Researcher: The target is an aspartyl protease: MGHKIVKAKIAGKGEREVDLLIDTGSTYTWIDKAILQAIGVERKAKHKFKTIEGKIVERDIGEAKIKVENKETSTITVFAEPEDAKVLGVYALEGLMLEFDPASGKLKPSEIALAV

The starting binder is an antibody Fv: VH: QVQLLESGGKLVKPGGSLRLSCAASGFDISFFGMIWIRQAPGKGLEWISYIRPPIDLKIYADSLMGRFTISRDNAKNSLYLQMNSLRTEDTAVYYCARDRLRGFPFFRSEDSVRHWGQGTLVTVSS VL: DIVMTQSPLSLPVTPGEPASISCRSSQSLLDFNGRNELEWYLQKPGQSPQLLIYLASFRASGVPDRFSGSGSGTDFTLKISRVEAEDAGVYYCMQDLRRPLTFGGGTKVEIK

Modelled complex:
């Protein structure tokens, strides 16, 4: 099974382009902590996560703007350690009004009507 | 220690309005999706609305036909449901629930819709 | 919307005997990672629903091992190996693949 990588722009005080793996199994978007720090994204809270091995880890989370395929949203971001996967999560996909189509392996406009 | 407590349910006449509240404790509502689910007397569970952070994206069941509005107040750690143009078929116990938080990338475990309030009864009757 | 269909609607059971509840979805509940996004809940009289099974087959914390879930794709089963008096209530399946979340119609388990 192939993975799907998309280019995204992450913005705080500054802006950076990143490659993210689409992961509909992740609620939040995971961005390298060095990148988030460099563009001025603030650590707003900590949250505990379980790894695939079952280990509990704690990560800082914040809020940043993200742009994918000419769509933009604010979303929750996790300050990822270097060893963490860097992924575009469900909250970002919903905010961008996109959904992942597993049959085509591509992002498509969301069929669910959303209100802001 | 996660707790959700609904309030505001009461008897209302058809055509009336009512706002339900859900007070959250043990977690910060500003980082979680939140759900309203209802259950008419003697009937099954019906999902009715969802809101998620940070820009408060909202989704409603088609059956509501625009009569209900979900919202939240992060400073009060509370979720709301504004119900307008109430009909007798809106009579139900209304539950708030915390949406699942899928954990670390490519991993999911006990993170399901498992935190529910105890419900608040709305009765719509002449 | 994904339609969830449960059977039977009512299930009287003698204490100590097994029980089996079926749930069927109008679409496959397999997600991108090959996981079945199907949960089972028990609602006891006067209580809110409580999670029993998640991802079709995993018992939630604190749920006795007499409860088991199985199935994949569109067809799912909840089994209770030996029904006890405290198992009475209404059982619901729910899909968690897509929004809106949708529930089966419920199965009322009654102890004879």

Where do they meet?

Modeller: Numbering is sequential along each chain, and residues without VH or VL are the target's. CDR-H1 and CDR-H2 cover a largely hydrophobic patch around I61, I76 and Y91, bordered by E63 and E94. CDR-H3 reaches the D23–Y28 loop, W30 and V87, while VL F32 meets F100. All structures and binding outcomes here are predicted, not measured.

Researcher: Is binding diminished in the VH P53G, VH S109K variant?

Modeller: Yes, predicted binding is greatly diminished. VH P53 rests on I76 and Y91, while VH S109 only grazes K50. The variant cannot be placed reliably. Glycine may sacrifice both packing and loop rigidity, but neither change is tested alone. The starting design stays as the template, our running best.

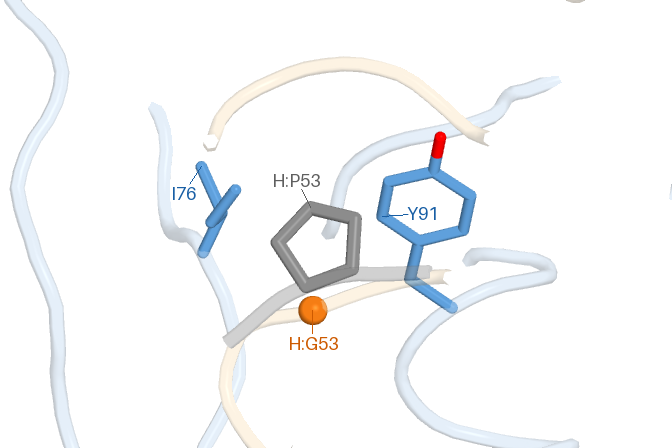
VH P53G, overlaid on the earlier pose, with the old side chain gray, the new orange, and target I76 and Y91 blue. Throughout, dashed lines are the polar contacts of just the one model drawn; some don't hold up in repeat predictions, and the text doesn't count them.

Researcher: Would VH D56Y with VH F107V mature affinity?

Modeller: No, modelled affinity stays about flat, and neither is kept. The tyrosine brushes V116, where aspartate has no steady contact. Valine keeps I52 but loses the ring's contacts with K50 and T51, so that ring seems dispensable in this template.

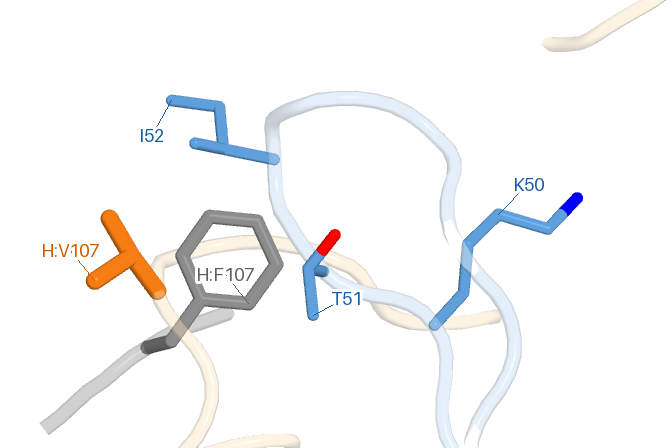
VH F107V beside target K50, T51 and I52.

Researcher: Do VH P53M and VH S109L render the binder less effective?

Modeller: Yes, it is predicted to be less effective. Leucine gains packing against F49, but methionine only skims I76 and Y91, and VH P105 leaves W30. A flexible hydrophobic chain may be a poor substitute for proline's compact ring.

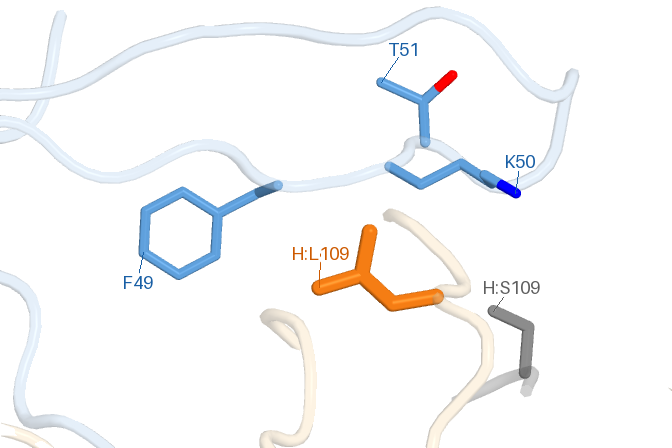
VH S109L near target F49, K50 and T51.

Researcher: Is binding diminished with VH P54G and VL R99L?

Modeller: Yes, computed binding falls. Proline lies against E63, S74 and T75, whereas glycine just grazes E63. Leucine loses arginine's faint touch on I112. The salt bridge from VH R52 to E94 also disappears, perhaps because CDR-H2 loosens.

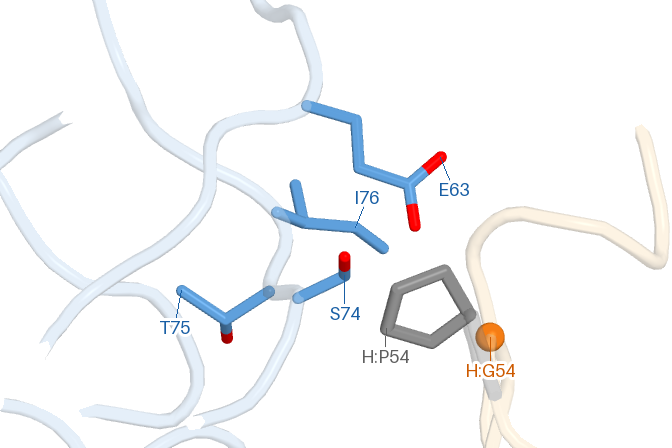
VH P54G with target E63, S74, T75 and I76.

Researcher: Would VH F31V with VH E110Q count as affinity-maturing?

Modeller: No, predicted affinity erodes severely. VH F31 spans A45, I61 and I76, while VH E110 has no stable contact. No dependable pose emerges for the variant, though valine is plausibly too short to cover that hydrophobic surface.

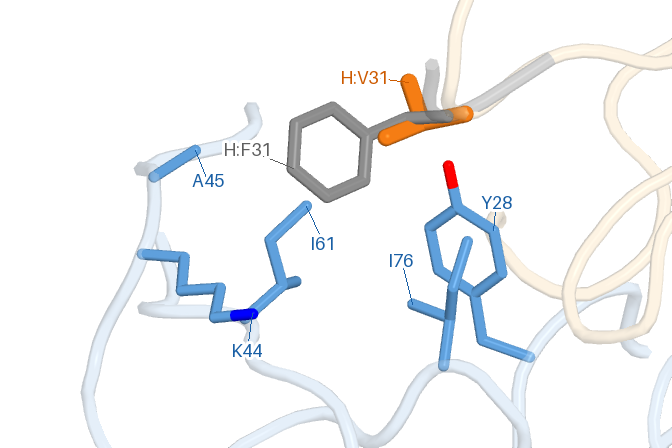
VH F31V, overlaid on the earlier pose, near target Y28, A45, I61 and I76.

Researcher: Do VH G33A and VL R99G make the binder less effective?

Modeller: No, more effective in the prediction, and both enter the template. Alanine keeps the backbone hydrogen bond to Y91 and adds packing against it. VL position 99 brushes I112 either way. VH F107 gains F49, although other CDR-H3 contacts lapse. The added methyl is a plausible cause, but the pair shares the credit.

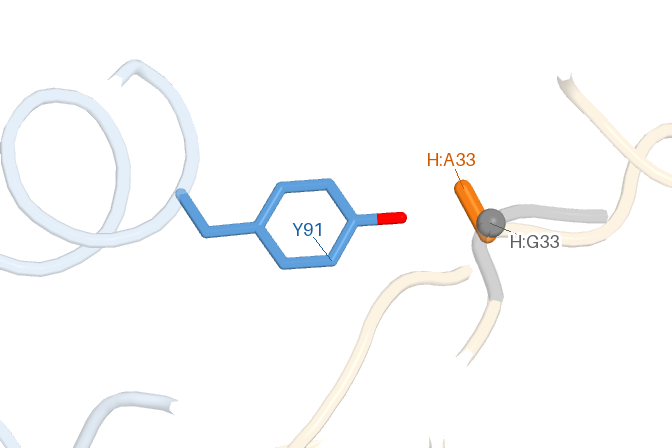
VH G33A beside target Y91.

Researcher: Is binding diminished in the VH R52H, VL F32Y variant?

Modeller: No, predicted binding is about level, so the template stands. Histidine hydrogen-bonds to E94 but lacks arginine's salt bridge and its bond to the Y91 backbone. Tyrosine keeps F100 and adds hydrogen bonds to target H3 and the K4 and I22 backbones. Gains and losses may cancel.

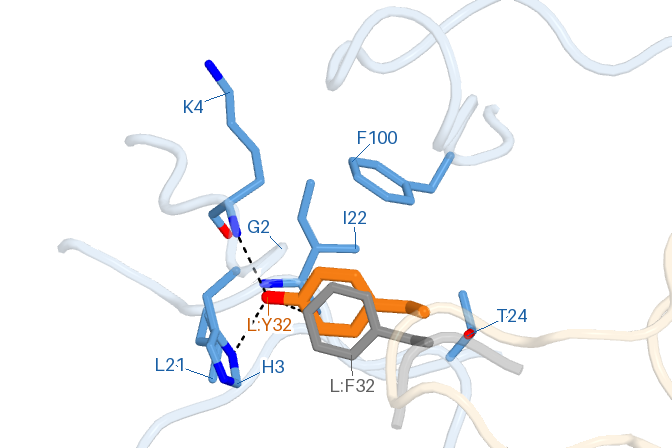
VL F32Y among target H3, K4, I22 and F100.

Researcher: Would VL F32L with VL R98N mature affinity?

Modeller: No, modelled affinity drops sharply. Leucine keeps F100 and trades G2 for T24, while neither residue at VL position 98 steadily touches the target. An aromatic ring may matter, but these contacts do not explain so large a loss.

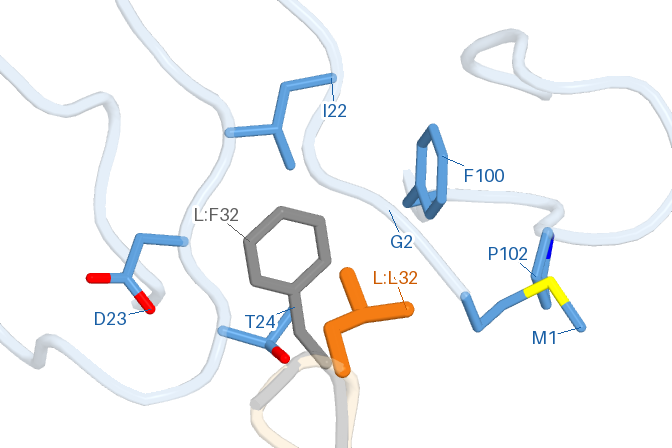
VL F32L near target G2, T24 and F100.

Researcher: Do VH A33S and VH P54V render the binder less effective?

Modeller: No, it is expected to be about equally effective, and neither is adopted. Serine swaps packing on Y91 for a second hydrogen bond. Valine holds E63 and S74 and exchanges T75 for I76. Both modest side chains seem tolerated, although VH R52 and VH L101 shed some contacts.

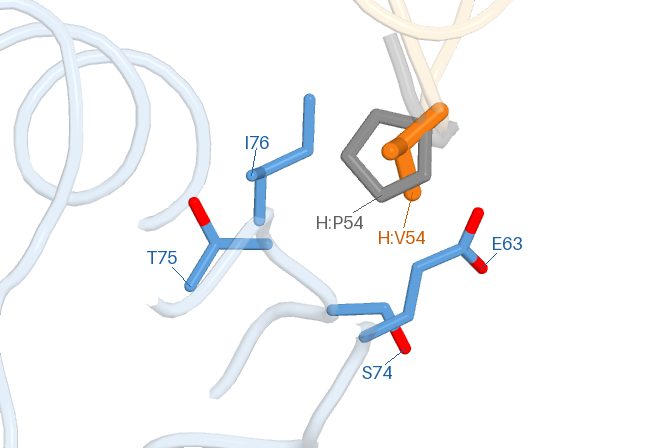
VH P54V against target E63, S74, T75 and I76.

Researcher: Is binding diminished with VH F31V and VL F32E?

Modeller: Yes, it is predicted to weaken. Valine retains the backbone bond to Y28 and packing on I61, but loses A45 and I76. Glutamate leaves G2 and F100 and hydrogen-bonds to T24, close to the likewise negative D23. Lost packing and repulsion could both contribute.

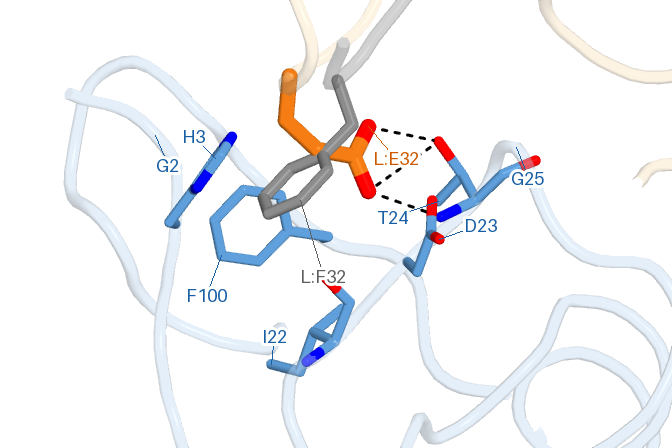
VL F32E beside target D23, T24 and F100.

Researcher: Would VH A33F with VH P54H be considered affinity-maturing?

Modeller: No, computed affinity erodes badly. The variant has no trustworthy placement, so its contacts are unknown. In the template, alanine sits against Y91 and proline against E63, S74 and T75. Aromatic rings may overcrowd either spot.

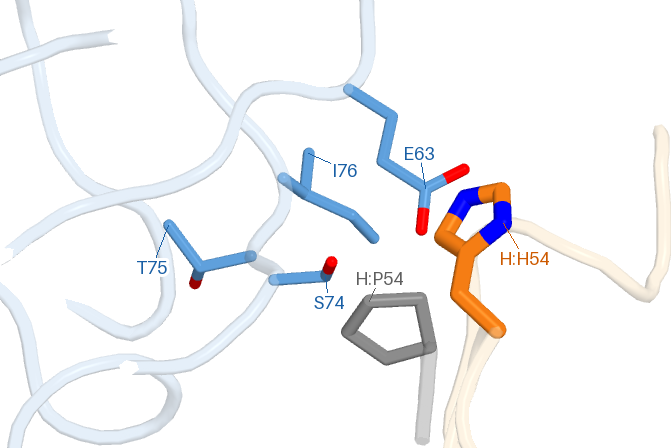
VH P54H with target E63, S74, T75 and I76.

Researcher: Do VH F104N and VH F106N make the binder less effective?

Modeller: No, it is predicted to be more effective, and both join the template. Going in, CDR-H3 sits differently than at the start, with VH F104 on D23, A85 and V87. Asparagine there instead meets W30 and hydrogen-bonds to the A85 backbone. VH position 106 makes only glancing contacts either way. VH P105 now covers A85 and V87, and VH G103 bonds to S26, suggesting that smaller, polar residues let the loop settle better.

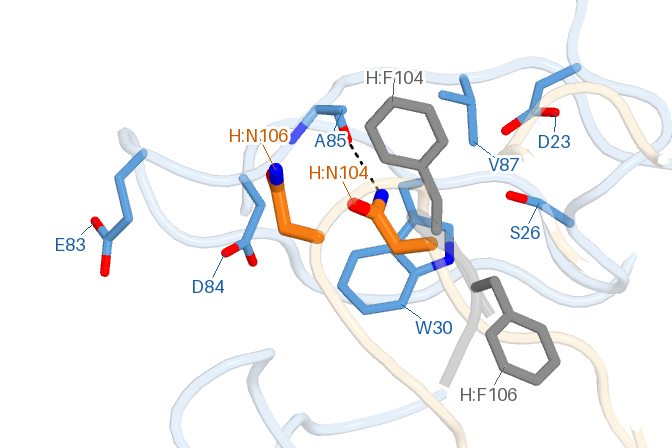
VH F104N and VH F106N near target D23, W30, A85 and V87.

Researcher: Is binding diminished in the VH F31L, VH P53R variant?

Modeller: Yes, greatly, according to the prediction. Leucine keeps only the backbone bond to Y28, losing A45, I61 and I76. Arginine forms a salt bridge with E63 but gives up I76 and Y91. The charge pair apparently cannot repay the lost hydrophobic packing.

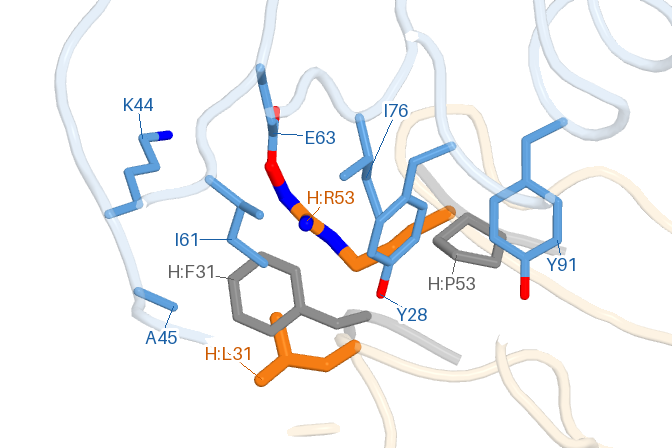
VH F31L and VH P53R among target A45, I61, E63, I76 and Y91.

Researcher: Would VH I55L with VH L101F mature affinity?

Modeller: No, expected affinity falls steeply. VH position 55 touches S74 either way. Phenylalanine keeps T27 and H47 but trades Y28 for F49, and VL D31 loses G25. The larger ring may fit poorly beside the D23–Y28 loop, though its effect is not isolated.

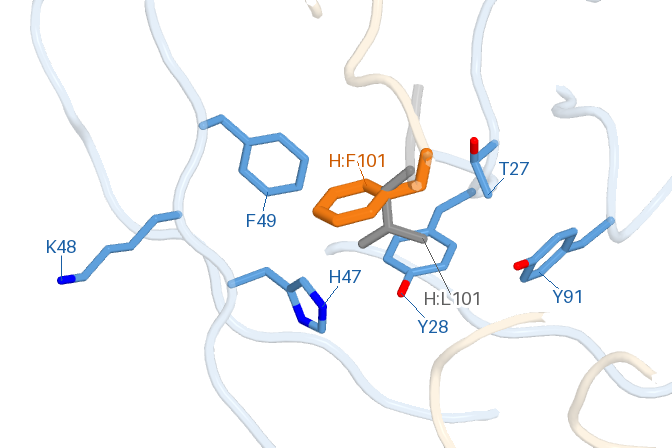
VH L101F beside target T27, Y28, H47 and F49.

Researcher: Do VH N104F and VH R108P render the binder less effective?

Modeller: Yes, less effective as modelled. Phenylalanine rests on A85 but loses the hydrogen bond there and the W30 contact. Proline removes a positive charge near K50, but also arginine's backbone pairing with it, possibly because proline lacks an amide hydrogen. The VH G103 bond to S26 and VH P105 packing on V87 go too.

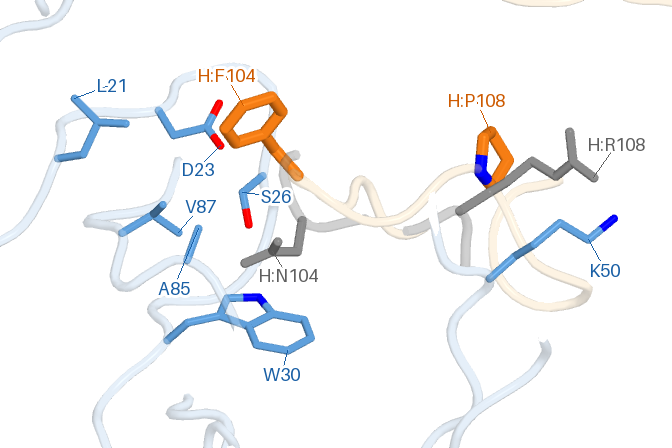
VH N104F and VH R108P with target W30, K50, A85 and V87.

Researcher: Is binding diminished with VH I55T and VH R102K?

Modeller: No, predicted binding is enhanced, and both are kept. Threonine only brushes T73 and S74, where isoleucine leans on S74. Lysine preserves packing on G25 and S26 and the backbone bonds to T27, but loses arginine's bond to T24. The contacts leave this gain unexplained.

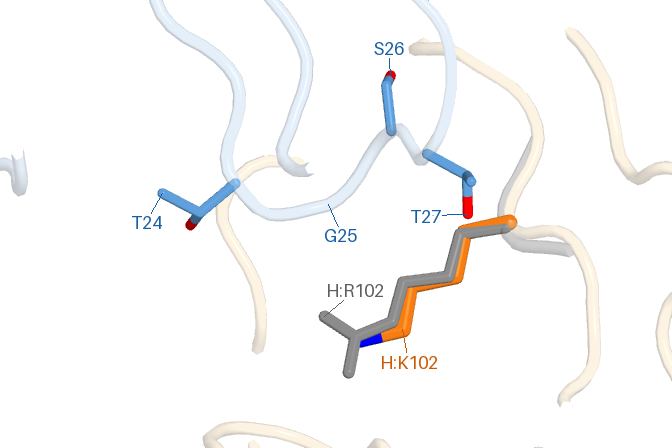
VH R102K along target T24, G25, S26 and T27.

Researcher: Which design is best overall?

Modeller: That variant, which is predicted to bind far better than the start. It carries VH G33A, I55T, R102K, F104N and F106N, plus VL R99G.

Its sequence is: VH: QVQLLESGGKLVKPGGSLRLSCAASGFDISFFAMIWIRQAPGKGLEWISYIRPPTDLKIYADSLMGRFTISRDNAKNSLYLQMNSLRTEDTAVYYCARDRLKGNPNFRSEDSVRHWGQGTLVTVSS VL: DIVMTQSPLSLPVTPGEPASISCRSSQSLLDFNGRNELEWYLQKPGQSPQLLIYLASFRASGVPDRFSGSGSGTDFTLKISRVEAEDAGVYYCMQDLRGPLTFGGGTKVEIK

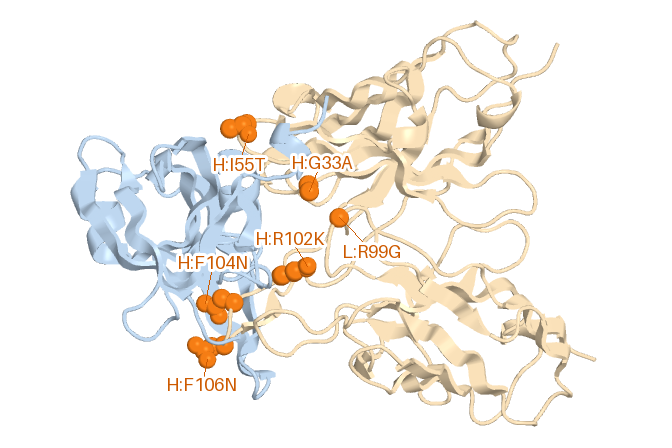
The final complex, with the target pale blue, the binder pale orange, and side chains that differ from the start as orange spheres.

Researcher: What does this target want from a binder?

Modeller: Changes come in pairs, so single-position preferences are inferences. The predictions favor a close hydrophobic fit around I61, I76 and Y91, using aromatic VH F31, small VH A33, rigid VH P53, and proline or valine at VH position 54. VH Y50 and VH R52 supply polar partners for E94, and an aromatic at VL position 32 covers F100.

In CDR-H3 they favor aliphatic VH L101, asparagines flanking VH P105, and backbone pairing from VH K102, VH R108 and VH E110 to T27, K50 and K48, respectively. VH F107 ends up packed broadly around W30 and F49.

They disfavor shrinking VH F31, replacing VH P53, glycine at VH position 54, bulky rings at VH positions 33 and 101, proline at VH position 108, and negative charge beside D23.